A patch of protein surface that mixes greasy side chains with small polar ones and exposed backbone poses a chemical problem: a binder has to cover the nonpolar parts while making up for the hydrogen bonds that polar groups lose when water leaves. The Ragulator complex protein LAMTOR5 offers such a site, built largely from loops, and the binder here is a nanobody. All structures and binding outcomes below are computed predictions, not assay measurements.

The target sequence is: MESTLEQHLDDTMKNPAIIGVLCTDQQGHILGCRGSLSDEHGGVVSVLARQAASLTKDPTDSPTVCLESDSGNILVRAHGTITVAVHKMSS

The starting nanobody is: DVQLVESGGGSVQAGGSLRLSCAASGRTSSIKIMAWFRQAPGKEREFVVAIRLSDDATSYADSVKGRFTISVDNAKDTVYLQMNSLKPEDTAVYYCAALSARGNYKNSKRYWGLGTQVTVSS

Co-folded model of the target and the binder:
């Protein structure tokens, strides 16, 4: 289980446009991270994904939240019980 | 701070080639990614190619694969875009971009060049 998640994190970081990745559970507990995203971001990331999901009637339709700033973009999306955030150059 | 200066733009007939350069200056040691974007008149800016400086990994937009090649110099502060088999639809302003980072997200910053015009006539 943890080795499969670690493989997913490593695979995500293979994309040269990504410099950070973070996975949390539904409560914002860190399941794993790499690069520019870390433990301190878990709570905010999980809340953003949860609030965005409330905008849809279909529980299988998880929206992506894109935070654009001078620091690049953070894309946040819930995937079932896991929330994933990536820090990248573009959306 | 990082400054990016593009050069090498111009006009060329379809089927021709151009080589763009982007020189980075300033705090270049913090740059993690260099990239090219382009914007045609009336269109949104679109991704063309990126290179991660730590391992030279590259990712190309499907529309340019096989025709465009990104490379960097040994000091990794100048990036090049070799554009071959140019088509009229490649006509755009080409922007160099860099994403710098020193540790976490709050110390990250994205920089843009001023752009260089590429015009491909049929």
């Amino acid at each position: 289980m943890e080795s499969t998640l670690e493989q997913h994190l490593d695979d995500t970081m293979k994309n040269p446009a990504i410099i950070g990745v973070l996975c949390t559970d539904q409560q914002g507990h860190i399941l794993g991270c790499r690069g520019s995203l870390s433990d301190e971001h878990g709570g905010v990331v999980s809340v953003l994904a949860r609030q965005a999901a409330s905008l849809t009637k279909d529980p299988t339709d998880s929206p992506t939240v894109c935070l654009e700033s001078d620091s690049g973009n953070i894309l946040v999306r819930a995937h079932g019980t896991i929330t994933v955030a990536v820090h990248k150059m573009s959306s | 701070d990082v400054q990016l200066v593009e050069s090498g733009g111009g006009s060329v007939q379809a089927g021709g080639s151009l080589r763009l350069s982007c020189a980075a200056s300033g705090r270049t040691s913090s740059i993690k990614i260099m990239a090219w974007f382009r914007q045609a008149p009336g269109k949104e800016r679109e991704f063309v190619v990126a290179i991660r400086l730590s391992d030279d990994a590259t990712s190309y937009a499907d529309s340019v694969k096989g025709r465009f090649t990104i490379s960097v110099d040994n000091a990794k502060d100048t990036v090049y875009l070799q554009m071959n088999s140019l088509k009229p639809e490649d006509t755009a302003v080409y922007y160099c971009a860099a994403l710098s980072a020193r540790g976490n997200y709050k110390n990250s910053k994205r920089y843009w060049g001023l752009g260089t015009q590429v015009t491909v006539s049929s």

Numbering runs sequentially along each chain, without an antibody scheme. Each mutant is compared with the baseline, the best design so far.

What happens if the nanobody's Leu99, a CDR3 residue resting against the target's Ile19 and Met89, changes to Lys? The mutant is predicted to bind more weakly, and it cannot be placed reliably on the target. A likely reason is that a charged amine is costly to bury between nonpolar side chains.

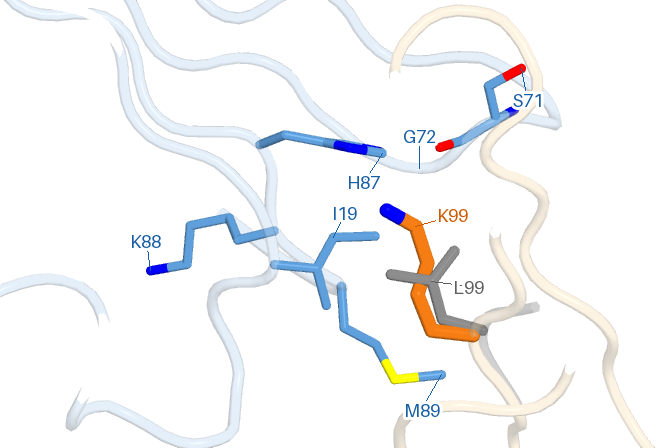
Leu99 to Lys, laid onto the baseline's pose near target Ile19 and Met89, with the old side chain gray, the new one orange and target residues blue. Each close-up shows one of several predicted models, with close polar atoms joined by dashes; the text counts only contacts that most of the models share.

Does added bulk help, with Ile33 to Tyr, Ala97 to Phe and Ala98 to Ile together? Ile33 in CDR1 touches the target's Ala17, Ile19 and Met89, while both CDR3 alanines just graze that methionine. The combination scores below the baseline and yields no trustworthy structure. Crowding is plausible, though no single change can be blamed.

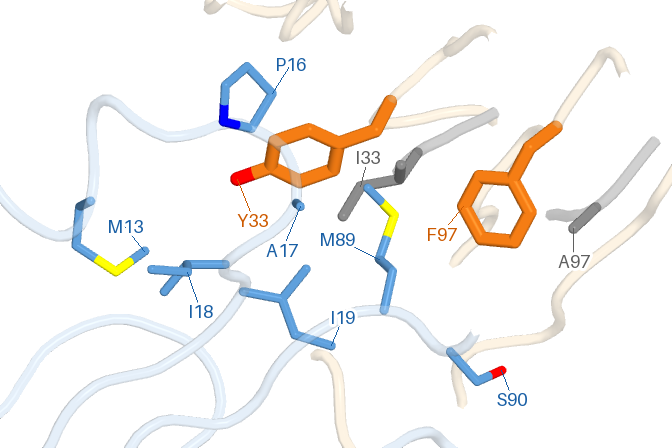
Ile33 to Tyr and Ala97 to Phe, near target Ala17, Ile19 and Met89.

How about Ala57 to Gln, Leu99 to Val and Asn104 to Thr? Leu99 meets the target's Ile19 and Met89, whereas Ala57 in CDR2 only skims target Lys14 and Pro16, and Asn104 in CDR3 skims target Ser36 and Glu40. Together the changes are expected to reduce affinity. The modelled arrangement is uncertain, so contacts cannot show which one is responsible.

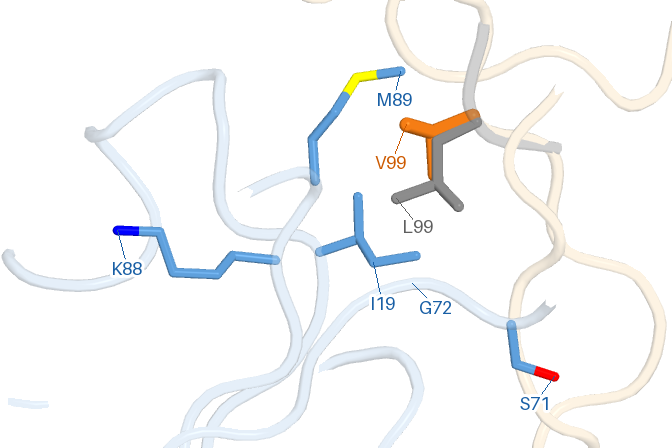
Leu99 to Val, laid onto the baseline's pose beside target Ile19 and Met89.

Does Thr58 to Tyr matter, at a CDR2 position that brushes the target's Pro16? Predicted binding is about the same, and Thr stays. The ring makes only glancing contact with that proline too, so its extra surface seems to go unused.

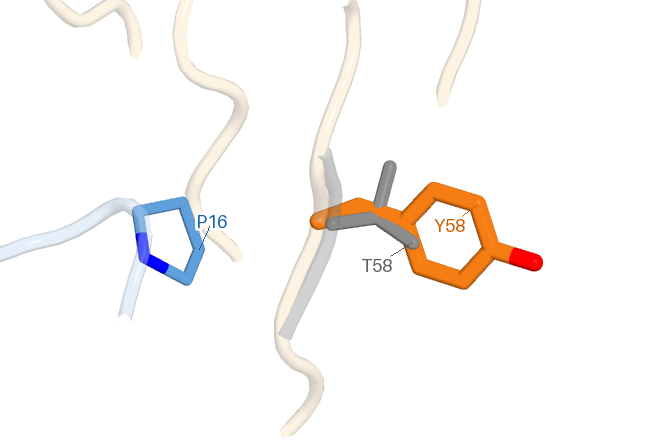
Thr58 to Tyr, beside target Pro16.

How does a negative charge fare next to the target's Ile19 and Met89, when Leu99 changes to Glu? This is predicted to destabilize the complex, and no dependable placement emerges. With both Lys and Glu scoring below Leu, the trouble is probably the burial of charge, whatever its sign.

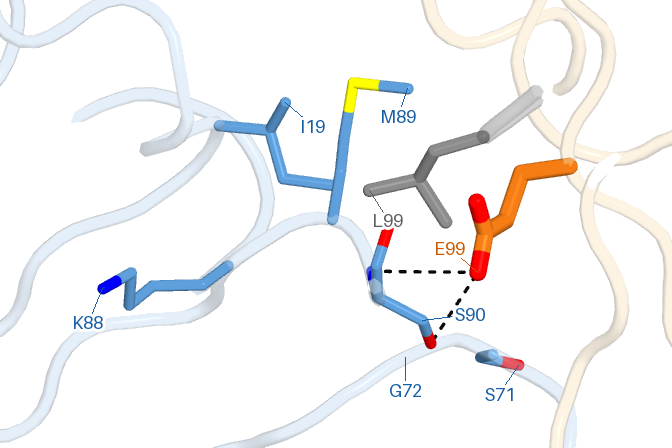
Leu99 to Glu, near target Ile19, Lys88 and Met89.

What does Ala35 to Gly do, removing a CDR1 methyl group that lies against the target's Met89? The mutant scores level with the baseline, which remains the starting design. Gly hardly reaches the methionine, suggesting that this small contact contributes little.

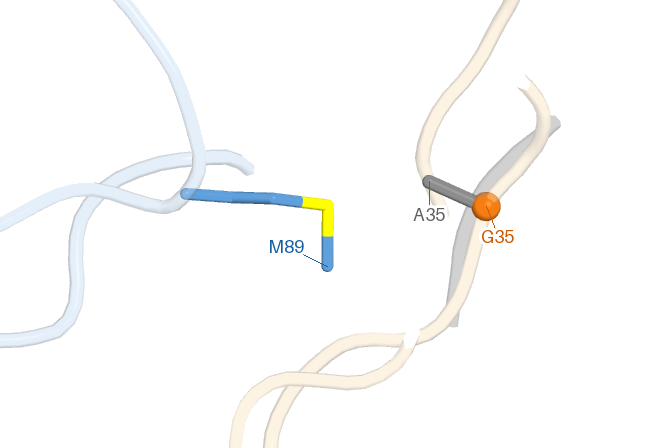
Ala35 to Gly, beside target Met89.

What follows from changing Arg110 to Gln in CDR3? The arginine pairs backbone to backbone with the target's Asp70, lies against target Gly72 and Met89, and hydrogen bonds to target Asn73 and the Met89 backbone. The mutant is predicted to bind more tightly and becomes the baseline.

Gln keeps the Asp70 pairing and the Met89 packing, but now touches the target's Ser90, hydrogen bonding to its side chain and backbone. The nanobody's framework residues Phe37 and Trp112 also gain contact with target Ser91. The shorter, neutral amide may let the end of the target chain settle against the framework.

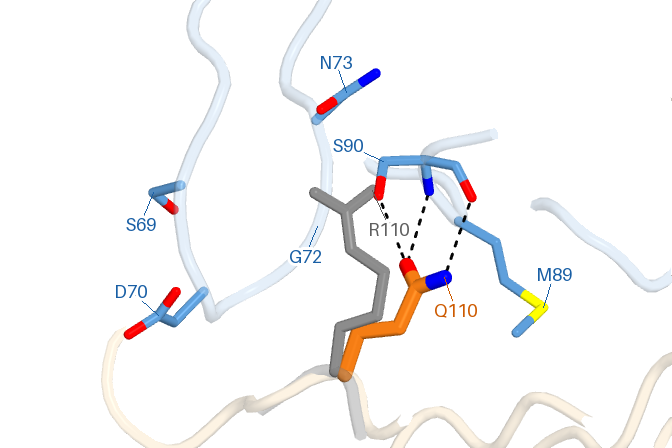
Arg110 to Gln, among target Asp70, Asn73, Met89 and Ser90.

Is there an effect from Tyr105 to Ile? This CDR3 tyrosine shares a backbone hydrogen bond with the target's Ser36 and leans on target Ser71, Ile74 and His87. Expected affinity hardly moves, so Tyr is retained. Ile preserves the backbone bond and touches target Leu37, His41, Ile74 and His87, while the nanobody's Phe37 picks up target Ser90. One set of packing contacts apparently substitutes for another.

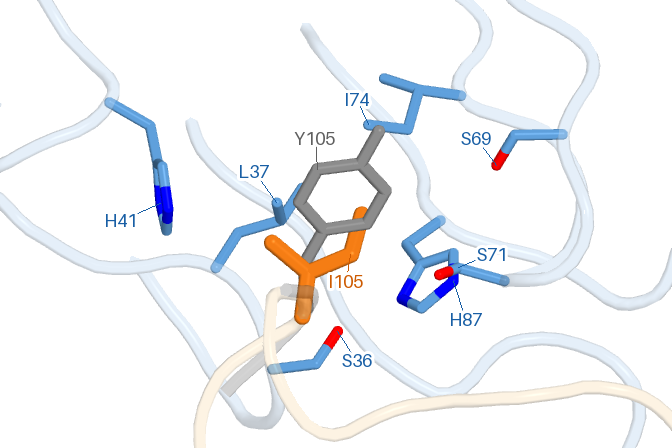
Tyr105 to Ile, among target Ser36, Leu37, His41, Ile74 and His87.

What if Arg52 in CDR2, which hydrogen bonds to the backbone of the target's Met13 and lies along target Pro16, changes to Ile? The mutant is predicted to bind far more weakly, with no reliable docked structure. An Ile side chain cannot donate a hydrogen bond, so the result suggests that the long, polar arginine serves as an anchor.

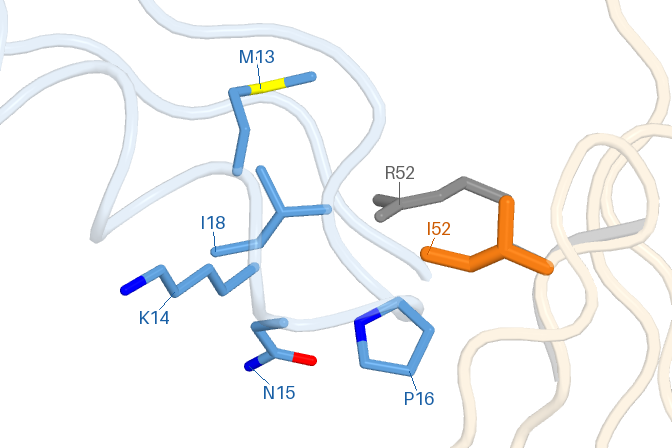
Arg52 to Ile, laid onto the baseline's pose near target Met13 and Pro16.

Would Ala97 to Thr make a difference, given that the alanine scarcely reaches the target's Met89? The two designs score alike, and Ala stays. Thr does settle against the methionine, but the gain may be offset by the cost of partly burying its hydroxyl.

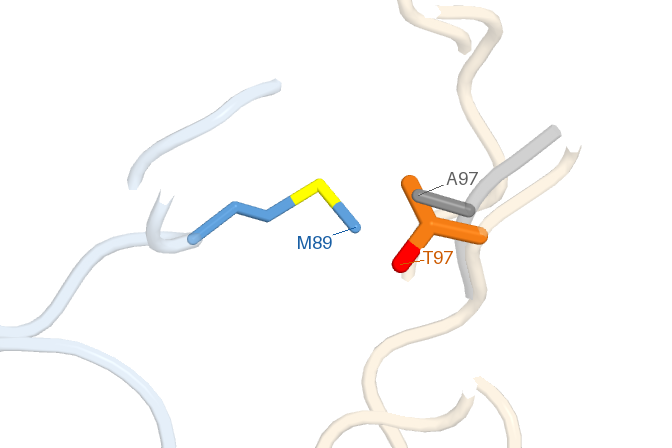
Ala97 to Thr, beside target Met89.

And Ser59 to Ile, where the CDR2 serine sits against the target's Pro16? Predicted binding is essentially unchanged, so the baseline stands. Ile touches the same proline and finds no new partner, which may be why a greasier side chain brings no benefit.

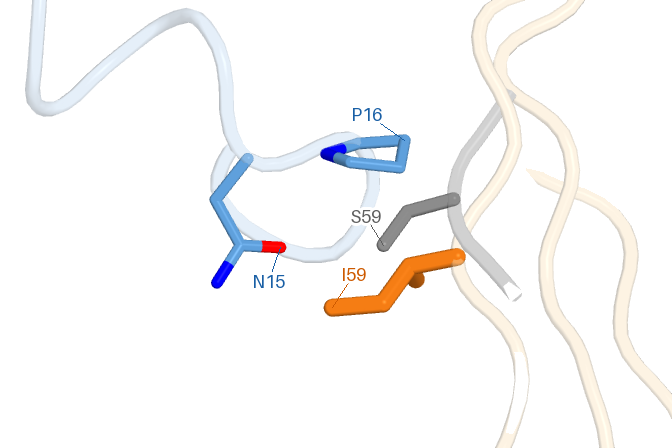
Ser59 to Ile, near target Asn15 and Pro16.

What does a positive charge do at the fringe, with Thr58 to Lys, where Thr lightly touches the target's Pro16? This mutant also scores about even and is set aside. Lys remains as marginal to the interface as Thr and Tyr, and can probably keep its charge in water.

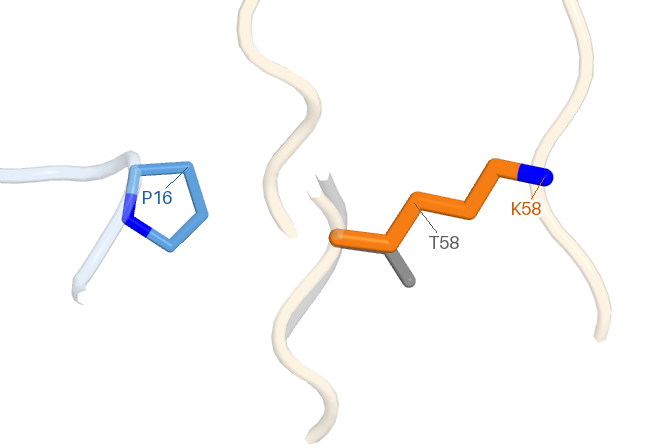
Thr58 to Lys, beside target Pro16.

How do Ile51 to Arg, Ser59 to Arg and Ser108 to Val act together? In CDR2, Ile51 grazes the target's Pro16 and Ser59 rests on it; in CDR3, Ser108 touches target Ser71 and hydrogen bonds to it through its own backbone. The combination is expected to enhance affinity greatly, and all three changes enter the baseline.

Arg51 still only grazes the proline, Arg59 spans target Asn15 and Pro16, and Val108 meets target Ser71 and His87 without the hydrogen bond. Elsewhere, the nanobody's Phe37, Arg45 and Tyr105 gain contact with target Ser90, Ser91 and Ile19, respectively. Its Ile33 leaves target Ala17 and Ile19, and Tyr105 loses the backbone bond to target Ser36. Broader packing may outweigh these losses, but the credit cannot be assigned to any one change.

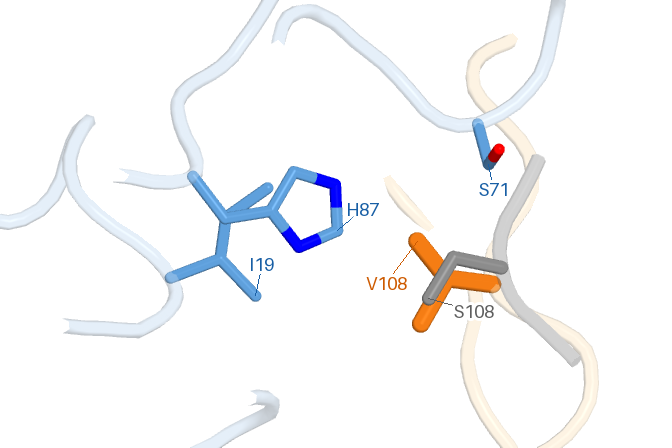
Ser108 to Val, near target Ile19, Ser71 and His87.

What comes of Ile33 to Met, now that the isoleucine rests only on the target's Met89? The change is predicted to impair binding. Met actually reaches more of the target, touching Pro16, Ala17 and Met89, so the contacts do not explain the result. One possibility is the cost of ordering a more flexible side chain.

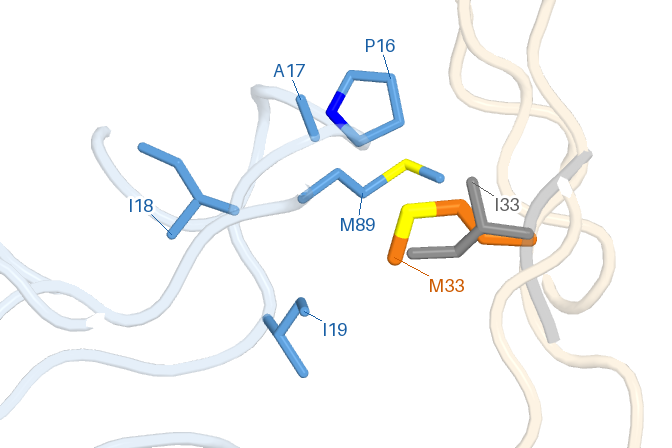
Ile33 to Met, near target Pro16, Ala17 and Met89.

How does the complex respond to Gln110 to Ile? The glutamine pairs with the backbone of the target's Asp70, touches target Met89 and Ser90, and hydrogen bonds to the latter's backbone. The mutant scores far below the baseline. The nanobody is modelled in a different position, with Ile110 against target Leu48, Val65 and Leu67 and paired with the backbone of target Cys66. Losing the amide plausibly removes a polar link that favors the earlier arrangement.

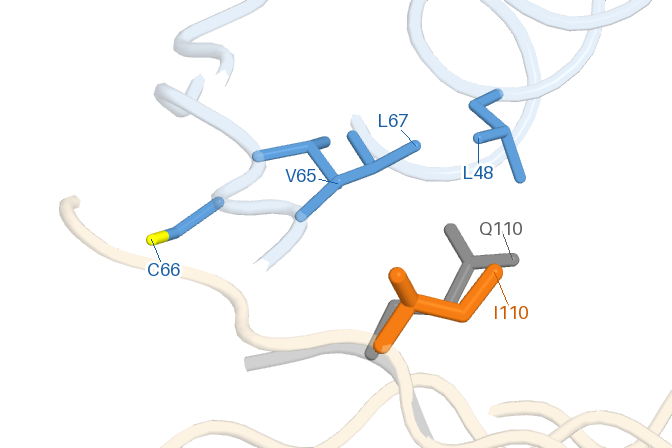
Gln110 to Ile, with the baseline laid onto the mutant's pose, near target Leu48, Val65, Cys66 and Leu67.

What about Leu99 to Val on its own, shortening the side chain that contacts the target's Ile19 and Met89? It is predicted to improve binding and is carried forward. Val keeps both partners, the nanobody's Val108 gains target Ile19, and Gln110 trades packing against target Ser90 for a hydrogen bond to its side chain. The nanobody's Ile33 draws away from target Met89. A smaller nonpolar residue may let its neighbors seat better. The earlier mutant containing Val99 presumably suffers from its other changes or its different background.

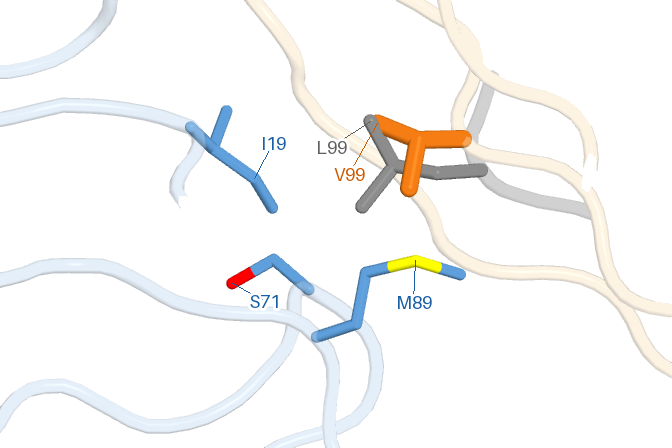
Leu99 to Val, near target Ile19, Ser71 and Met89.

What results from combining Ile33 to Val, Ala50 to Lys and Ala97 to Gln? Ala50 in CDR2 sits against the target's Pro16, Ile33 now only skims target Pro16, Ile19 and Met89, and Ala97 skims that methionine. The mutant is predicted to bind much more weakly, and its placement is uncertain. Long polar side chains may fit poorly beside the proline and methionine, though the three effects cannot be separated.

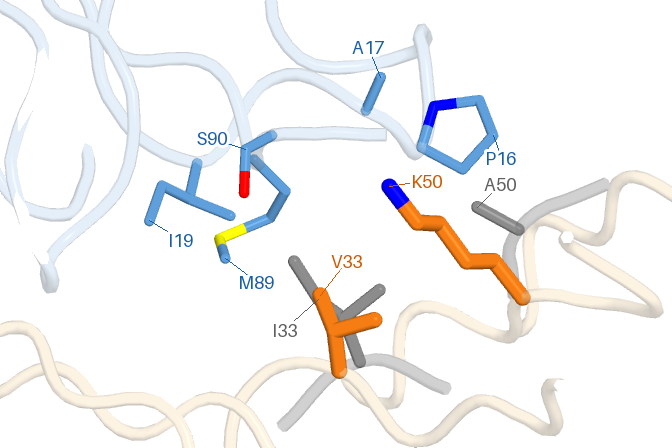
Ala50 to Lys and Ile33 to Val, near target Pro16, Ile19 and Met89.

The best design overall carries Ile51 to Arg, Ser59 to Arg, Leu99 to Val, Ser108 to Val and Arg110 to Gln. It is predicted to bind far more tightly than the starting nanobody, and its interface is modelled with confidence.

Its sequence is: DVQLVESGGGSVQAGGSLRLSCAASGRTSSIKIMAWFRQAPGKEREFVVARRLSDDATRYADSVKGRFTISVDNAKDTVYLQMNSLKPEDTAVYYCAAVSARGNYKNVKQYWGLGTQVTVSS

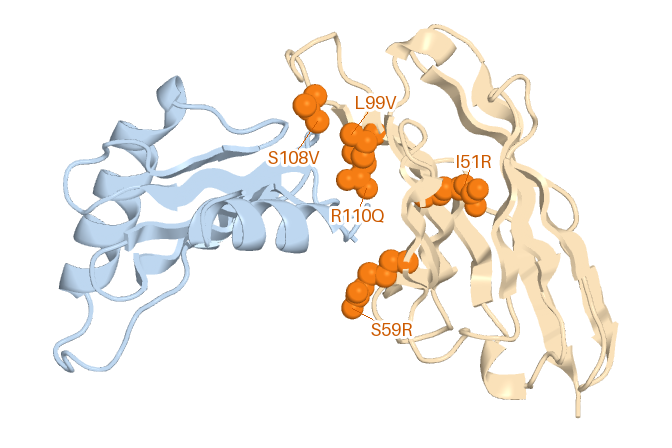
The whole final complex, with the target pale blue, the nanobody pale orange and side chains that differ from the start as orange spheres.

The predictions favor a binder that covers the target's Ile19 and Met89 with well-fitted nonpolar side chains. The nanobody's Val99 touches both, Val108 bridges target Ile19 and His87, and Tyr105 lies across target Ile19, Gly35 and Ser36, although Ile scores as well there in an earlier baseline. The framework helps too, with Phe37 over target Met89 to Ser91 and Trp112 against Ser91.

Around this center, the predictions favor polar side chains that reach the target's backbone: Arg52 for target Met13, and Gln110 for target Ser90, alongside its backbone pairing with target Asp70. A small Ala50 and a long Arg59 cover the target's Pro16, though the support for Arg59, Arg51 and Val108 applies only to the set. Binder positions 35, 58 and 97 tolerate the single changes tried. The changes to avoid, by these predictions, are a charge at binder position 99, a nonpolar replacement such as Ile at 52 or 110, Met at 33, and combinations that push bulky or long polar side chains toward the target's Pro16 and Met89.